The target is a STAS domain-containing protein from Georgenia. Its binding site is a mostly helical surface, where hydrophobic side chains lie among polar and charged ones.

Target sequence: MTHLPQHGLQPGDSAAATRDAVAVLLSNARTRLVVSGRIDRDMDSELAVAVQECVAAGAPVDVDARTVRLMDSAGVVRLRRLAGVLPTRVIQPPDTMRFVLSVTGLDHQLEILDQCPPFPE

The starting design is a minibinder of 74 residues: MKKLLGYDPSKNKLYFFYVEDGNIIFETEDKEDVSEEELKELIEEFNKLKKELDKFDFSNEESPEEFLELLKRQ

Modelled complex:
């Protein structure tokens, strides 16, 4: 039912709920890179730092894309770099992001998951 | 000017791109929101783009970056 946390999100908080954001959740087994909103040039400096953290941790990465609204070519390049250095899966990308992954061929270099796996502890 | 890049008939959605400051923006639009006259022009331009894509064998050297550079030249 709810793959998004309910904390901090209320009816009427749509601007906050759709805010562009990136977070890294580390574990011994897999890293989860949570992205929301627009994966674009404006996000790229923050996304680059998050990707660097993933690379430093060295574990395979699950990119939680369930709340992504769009991705531009800067986002494609960034995800391509991540997928080139770590095994990468993308969790439930919305149709717009899935189209971009397919048309650019990036979906050949990562795995797309249609269900969200549990986050390992 | 945005250009047609794909169509998903199961969801009746058109997919577009345009270039802004050396960056490629991808957009979607419901097909019903596009006039028949505009759609004809978009399809003509899309067929030209597809001919350019068919000149290249991306299966042997396919990379997302090469695809993005091709779009920027359109």
């Amino acid at each position: 039912m709810t793959h998004l946390p309910q904390h901090g999100l209320q009816p009427g908080d749509s601007a906050a709920a759709t805010r562009d954001a990136v977070a890294v959740l580390l574990s011994n087994a897999r890293t989860r890179l949570v992205v929301s909103g627009r994966i674009d040039r404006d996000m790229d400096s923050e996304l680059a730092v998050a990707v660097q953290e993933c690379v430093a941790a060295g574990a395979p990465v699950d990119v939680d894309a369930r709340t992504v609204r769009l991705m531009d070519s800067a986002g494609v390049v960034r995800l391509r770099r991540l997928a080139g250095v770590l095994p990468t899966r993308v969790i439930q990308p919305p149709d717009t992001m899935r189209f971009v992954l397919s048309v650019t061929g990036l979906d050949h270099q990562l795995e797309i998951l249609d269900q969200c796996p549990p986050f390992p502890e | 000017m945005k250009k047609l890049l794909g169509y998903d008939p199961s969801k009746n959605k058109l997919y577009f791109f345009y270039v802004e400051d050396g960056n490629i923006i991808f957009e979607t639009e419901d097909k019903e929101d596009v006039s028949e006259e505009e759609l004809k022009e978009l399809i003509e331009e899309f067929n030209k783009l597809k001919k350019e894509l068919d000149k290249f064998d991306f299966s042997n050297e396919e990379s997302p970056e090469e695809f993005l550079e091709l779009l920027k030249r359109q």

All the structures and binding effects described here are computed by a model, not measured in a laboratory. Each candidate makes one mutation in the working design, the best binder so far, and that mutation is carried forward only where stated.

## Candidate 1: N23I

Q: Binder N23, in strand 3, rests against target R41 and hydrogen-bonds to target D72, S73 and the A74 backbone. If we make N23I, do we lose predicted affinity?

A: Yes, predicted affinity falls. Isoleucine touches target R41 and D72 but cannot form those hydrogen bonds, which probably explains the drop. Binder P64 and L68 also lose contacts.

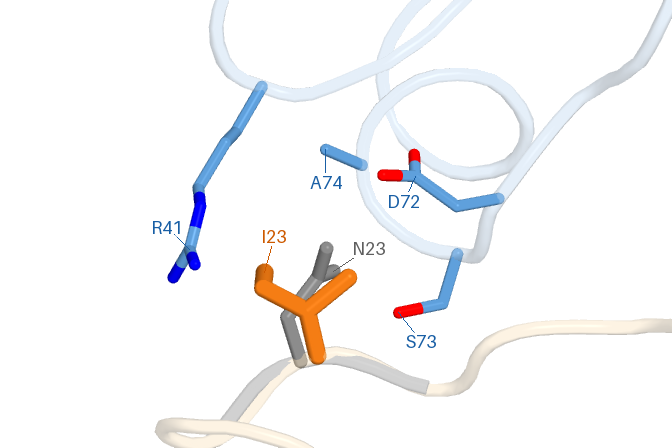
N23I near target R41, D72, S73 and A74, with the old side chain gray, the new one orange and target residues blue. Only one of the repeated predictions is pictured each time, with dashes for its possible hydrogen bonds; some don't hold up in repeat predictions, and the text doesn't count them.

## Candidate 2: F26L

Q: Binder F26, in strand 3, lies against target D72 and V100. Is F26L bad news for modelled binding?

A: Yes, modelled binding suffers badly. No reliable bound arrangement emerges, perhaps because leucine cannot replace the ring's broad, flat surface.

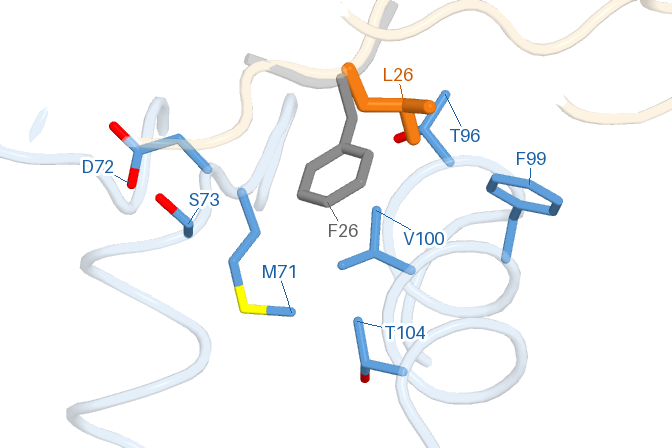
F26L laid onto the working design's pose, near target D72, F99 and V100.

## Candidate 3: I25L

Q: Binder I25, in strand 3, only grazes target D72. Would you rate I25L positive, negative or null for predicted affinity?

A: Null, most likely. Leucine grazes the same residue, so this conservative swap seems to change little at the interface. The working design keeps I25.

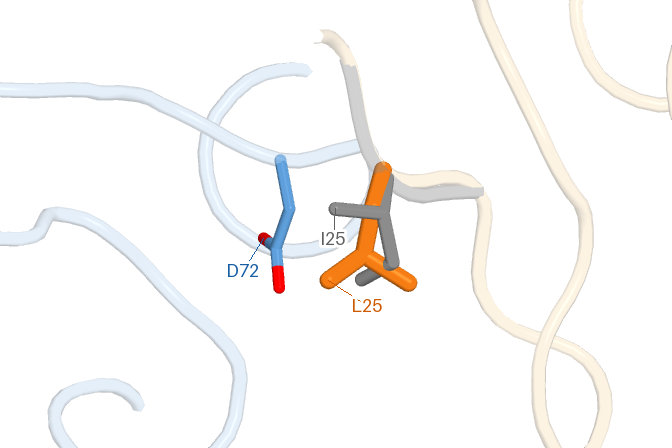
I25L beside target D72.

## Candidate 4: F26R

Q: If we make F26R, putting a positive charge where the binder's ring meets target D72 and V100, do we lose predicted affinity?

A: Yes, it falls steeply, and the model cannot place the binder with confidence. Any attraction to the aspartate presumably fails to repay burying a charge beside valine.

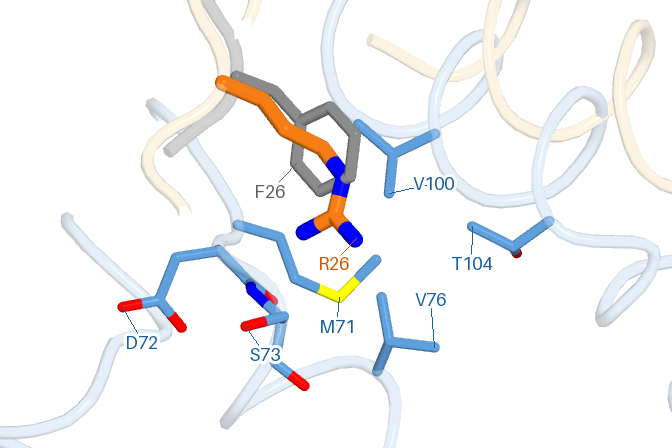
F26R overlaid on the working design's pose, near target M71, D72 and V100.

## Candidate 5: L68Y

Q: Binder L68, in helix 2, nestles against target S73 and V76. Is L68Y bad news for computed binding?

A: Yes, computed binding suffers greatly. Tyrosine merely brushes target S73, V76, V77, R80 and T104, while binder P64 and E65 lose packing. The larger ring may dislodge the helix.

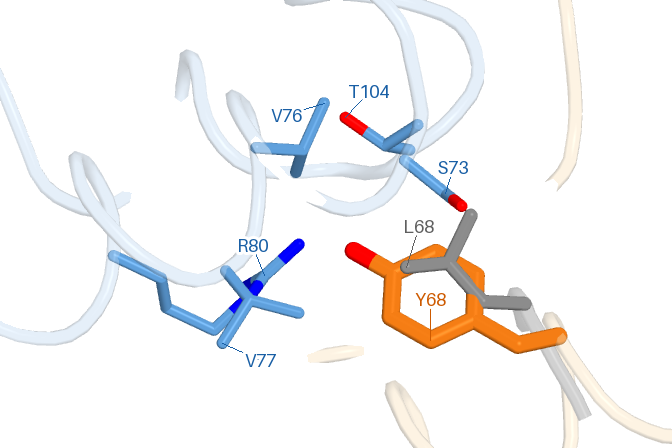
L68Y among target S73, V76, V77, R80 and T104.

## Candidate 6: S63W

Q: Binder S63, in helix 2, lightly touches target R80 and T104. Is S63W positive, negative or null for predicted affinity?

A: Strongly negative, most likely. Tryptophan may be too bulky here, though there is no dependable complex to confirm that.

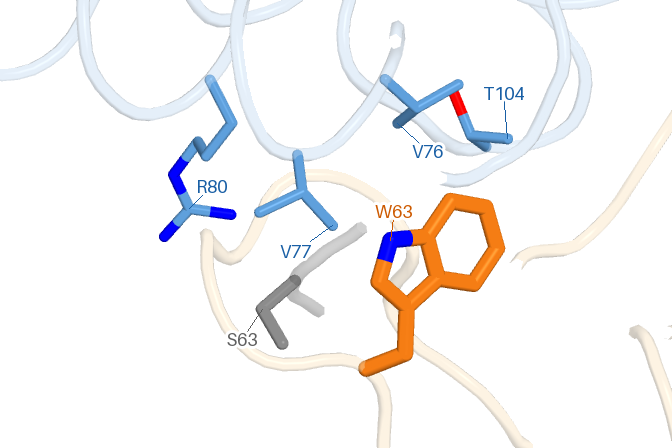
S63W laid onto the working design's pose, near target V76, V77, R80 and T104.

## Candidate 7: I24M

Q: Binder I24, in strand 3, packs against target S73 and hydrogen-bonds to it through its backbone. If we make I24M, do we lose predicted affinity?

A: Yes, it falls sharply. The backbone bonds survive but the packing disappears, suggesting that branched isoleucine provides a fit that flexible methionine lacks.

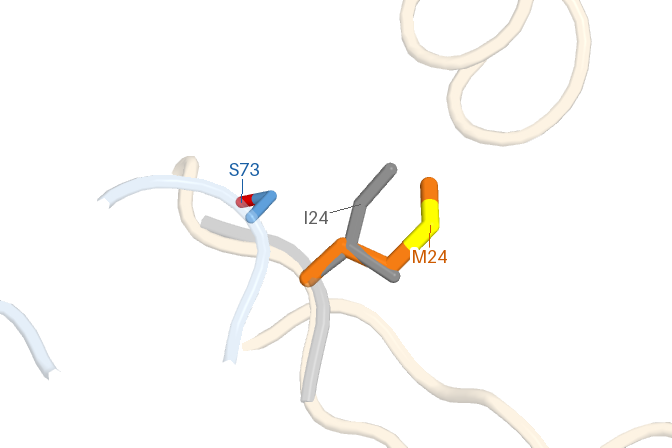
I24M beside target S73.

## Candidate 8: N23M

Q: Binder N23 touches target R41 and hydrogen-bonds to target D72, S73 and A74. Is N23M bad news for modelled binding?

A: Yes, modelled binding suffers severely. Methionine only leans on target A74. Both hydrophobic replacements remove the hydrogen bonds, which points to the value of asparagine's amide.

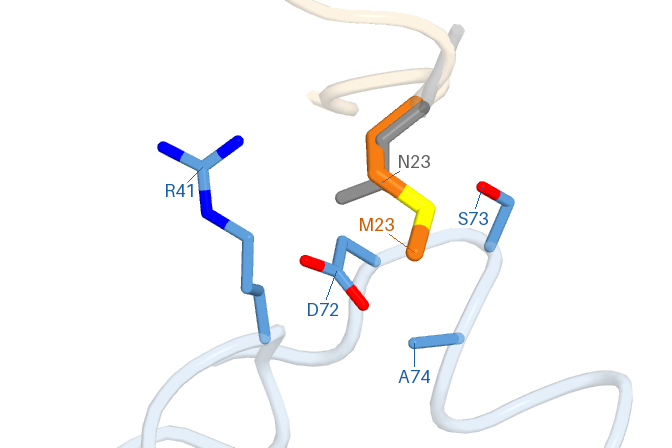
N23M with target R41, D72, S73 and A74.

## Candidate 9: L5F

Q: Binder L5, in strand 1, sits against the target's hydrophobic F99 and V103. Would you rate L5F positive, negative or null for predicted affinity?

A: Very negative, most likely. Phenylalanine touches the same residues, so the contacts do not explain the loss.

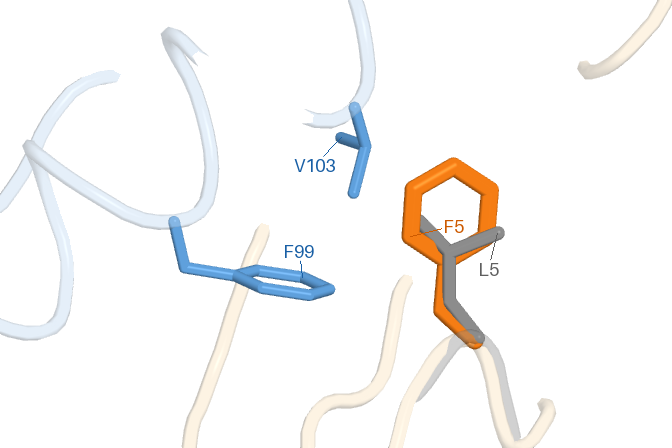
L5F beside target F99 and V103.

## Candidate 10: L5V

Q: If we make L5V, shortening the side chain that meets target F99 and V103, do we lose predicted affinity?

A: Yes, a great deal, and the binder's placement becomes uncertain. With larger and smaller residues both faring poorly, this position seems to need leucine's particular shape.

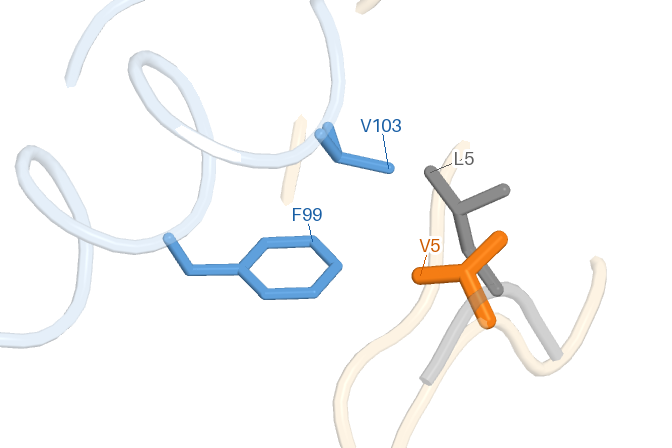
L5V overlaid on the working design's pose, beside target F99 and V103.

## Candidate 11: L68A

Q: L68A leaves a methyl group where the binder's leucine meets target S73 and V76. Is that bad news for computed binding?

A: Yes, computed binding suffers heavily. No convincing complex appears, probably because alanine is too short to supply leucine's packing.

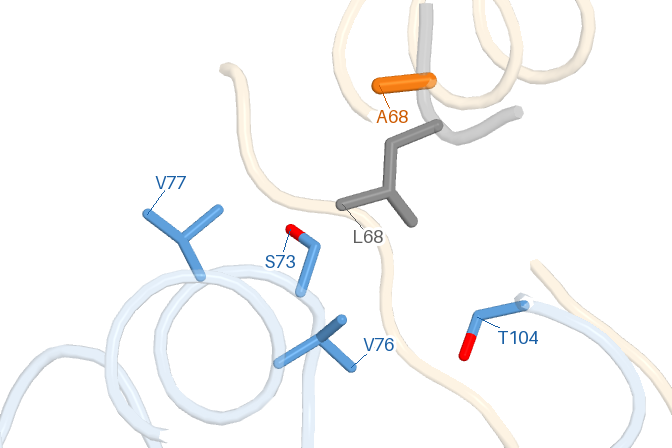
L68A laid onto the working design's pose, near target S73 and V76.

## Candidate 12: E62Y

Q: Binder E62, in helix 2, has no consistent contact with the target. Is E62Y positive, negative or null for predicted affinity?

A: Strongly negative, most likely. The model finds no trustworthy binding mode, and the contacts offer no explanation.

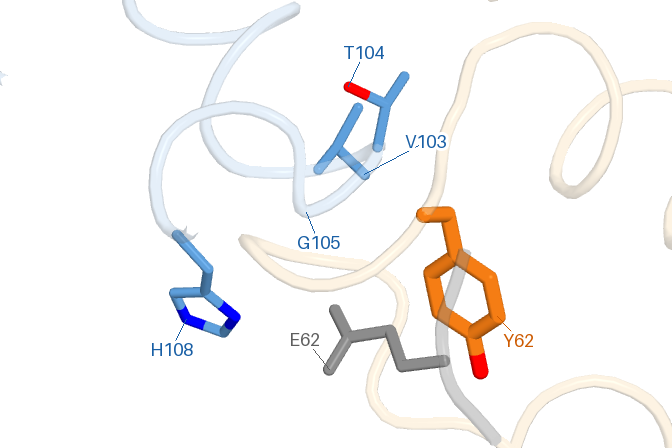
E62Y overlaid on the working design's pose, near target V103, T104, G105 and H108.

## Candidate 13: L68T

Q: If we make L68T, putting a small polar residue where leucine touches target S73 and V76, do we lose predicted affinity?

A: Yes, it drops a long way. Threonine still meets target S73 but no longer packs against V76, so that hydrophobic contact appears important.

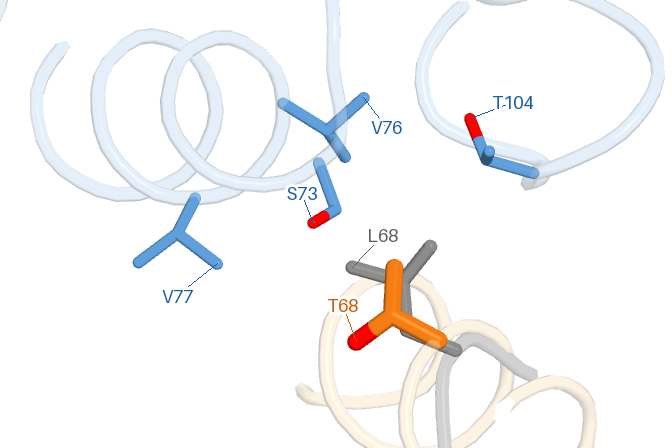
L68T with target S73, V76, V77 and T104.

## Candidate 14: K11S

Q: Binder K11, in a loop, lies against target D95 and forms a salt bridge with it. Is K11S bad news for modelled binding?

A: No, the prediction is roughly neutral. Serine makes no lasting contact, and binder T28 loses its packing against target T96. The bridge may be worth little because water competes for its charges. The working design keeps K11.

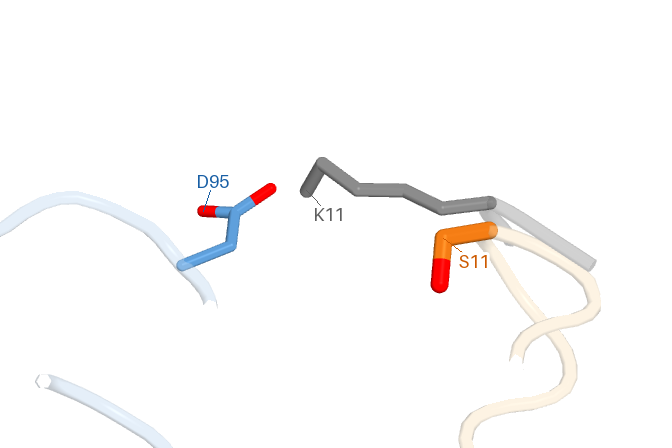
K11S near target D95.

## Candidate 15: F26M

Q: F26M puts a flexible hydrophobic chain where the binder's ring meets target D72 and V100. Would you rate it positive, negative or null for predicted affinity?

A: Very negative, most likely. As with leucine and arginine, the complex is left uncertain. Hydrophobicity alone apparently cannot replace the aromatic shape.

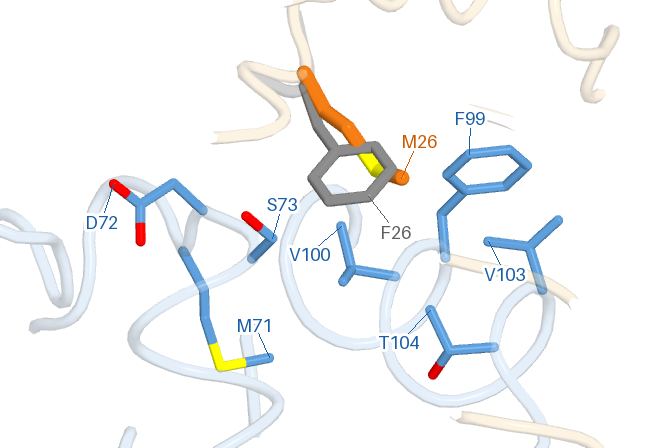
F26M laid onto the working design's pose, near target D72, F99 and V100.

## Candidate 16: T28S

Q: Binder T28, in strand 3, rests against target T96. If we make T28S, do we lose predicted affinity?

A: No, we are predicted to gain it. Serine hydrogen-bonds to target T96, and binder Y15 now packs against that residue. Removing the methyl may let the hydroxyl find a better angle. T28S joins the working design.

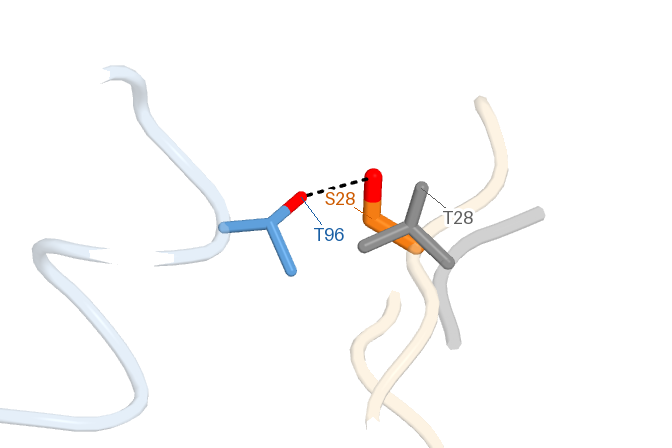
T28S beside target T96.

## Candidate 17: L68R

Q: Binder L68 still contacts target S73 and V76. Is L68R bad news for computed binding?

A: Yes, computed binding suffers badly, and no reliable placement is found. A long, charged side chain probably suits the valine surface much less well than leucine does.

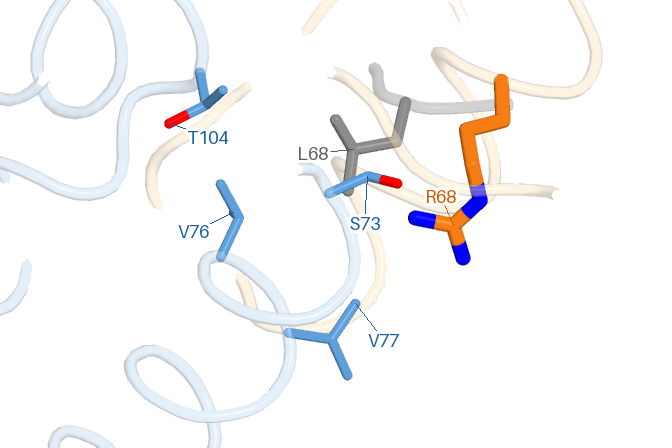
L68R overlaid on the working design's pose, near target S73, V76 and V77.

## Candidate 18: P64L

Q: Binder P64, in helix 2, sits against target R80, T104 and L106. Is P64L positive, negative or null for predicted affinity?

A: Null, most likely. Leucine trades target L106 for V76, and binder F26 gains contact with target S73. Meanwhile, binder N23 loses its packing against target R41 and D72 and its hydrogen bond to target S73. These changes may cancel out. The working design keeps P64.

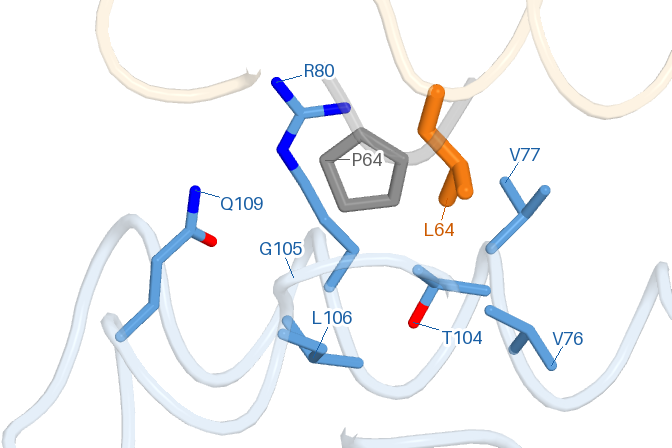
P64L among target V76, R80, T104 and L106.

## Candidate 19: F67I

Q: Binder F67, in helix 2, lies against target V103 and T104. If we make F67I, do we lose predicted affinity?

A: No, predicted affinity rises. Isoleucine keeps only the contact with target T104, but the backbone of binder E61 gains a hydrogen bond to target Q109. The smaller side chain may let the neighbouring loop settle closer. F67I joins the working design.

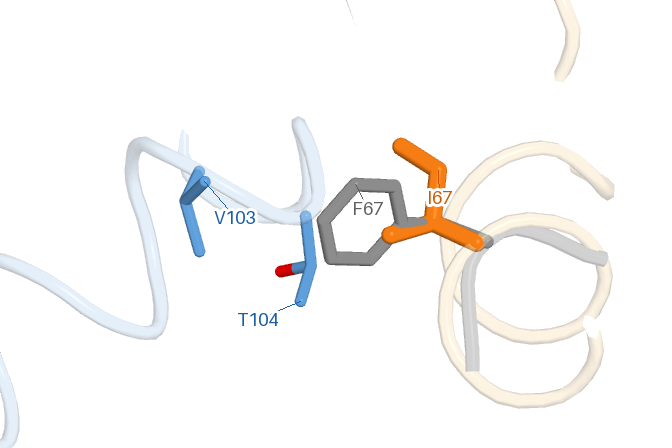
F67I beside target V103 and T104.

## The final design

The best design carries T28S/F67I and is predicted to be far better than the start, with a confidently modelled interface.

Final sequence: MKKLLGYDPSKNKLYFFYVEDGNIIFESEDKEDVSEEELKELIEEFNKLKKELDKFDFSNEESPEEILELLKRQ

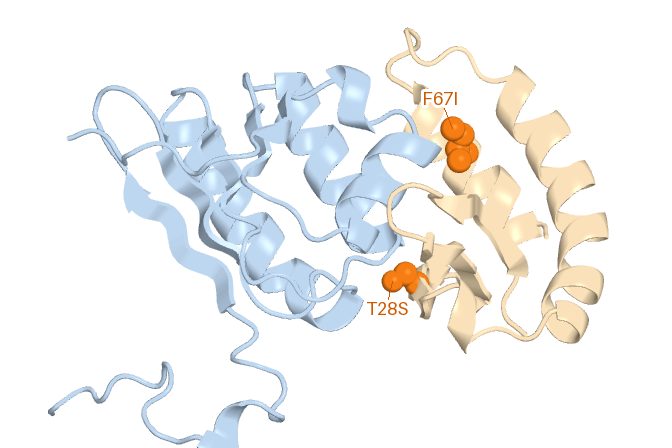
The whole final complex, with the target pale blue, the binder pale orange and the T28S/F67I side chains as orange spheres.

## What this target wants

The predictions favor a binder whose strand 3 combines hydrogen bonds with close packing. That means an amide at binder position 23 for target D72 and S73, isoleucine at 24 with its backbone bonded to target S73, a phenyl ring at 26 against target D72 and V100, and a small hydroxyl residue at 28 for target T96.

Around that strand, they favor medium-sized aliphatic side chains: binder L5 against target F99 and V103, binder L68 against target S73 and V76, and binder I67 against target T104. In the final model, binder F58 also covers target T104, G105 and H108, while binder E65 and K13 form salt bridges with target R80 and D95 respectively, though no candidate tests these positions.

I25L, K11S and P64L are tolerated without clear predicted benefit. The predictions argue against hydrophobic replacements for binder N23, methionine at 24, removing the ring at 26, resizing or adding polarity to the leucine at 68, resizing the one at 5, and placing bulky aromatics at 62 or 63.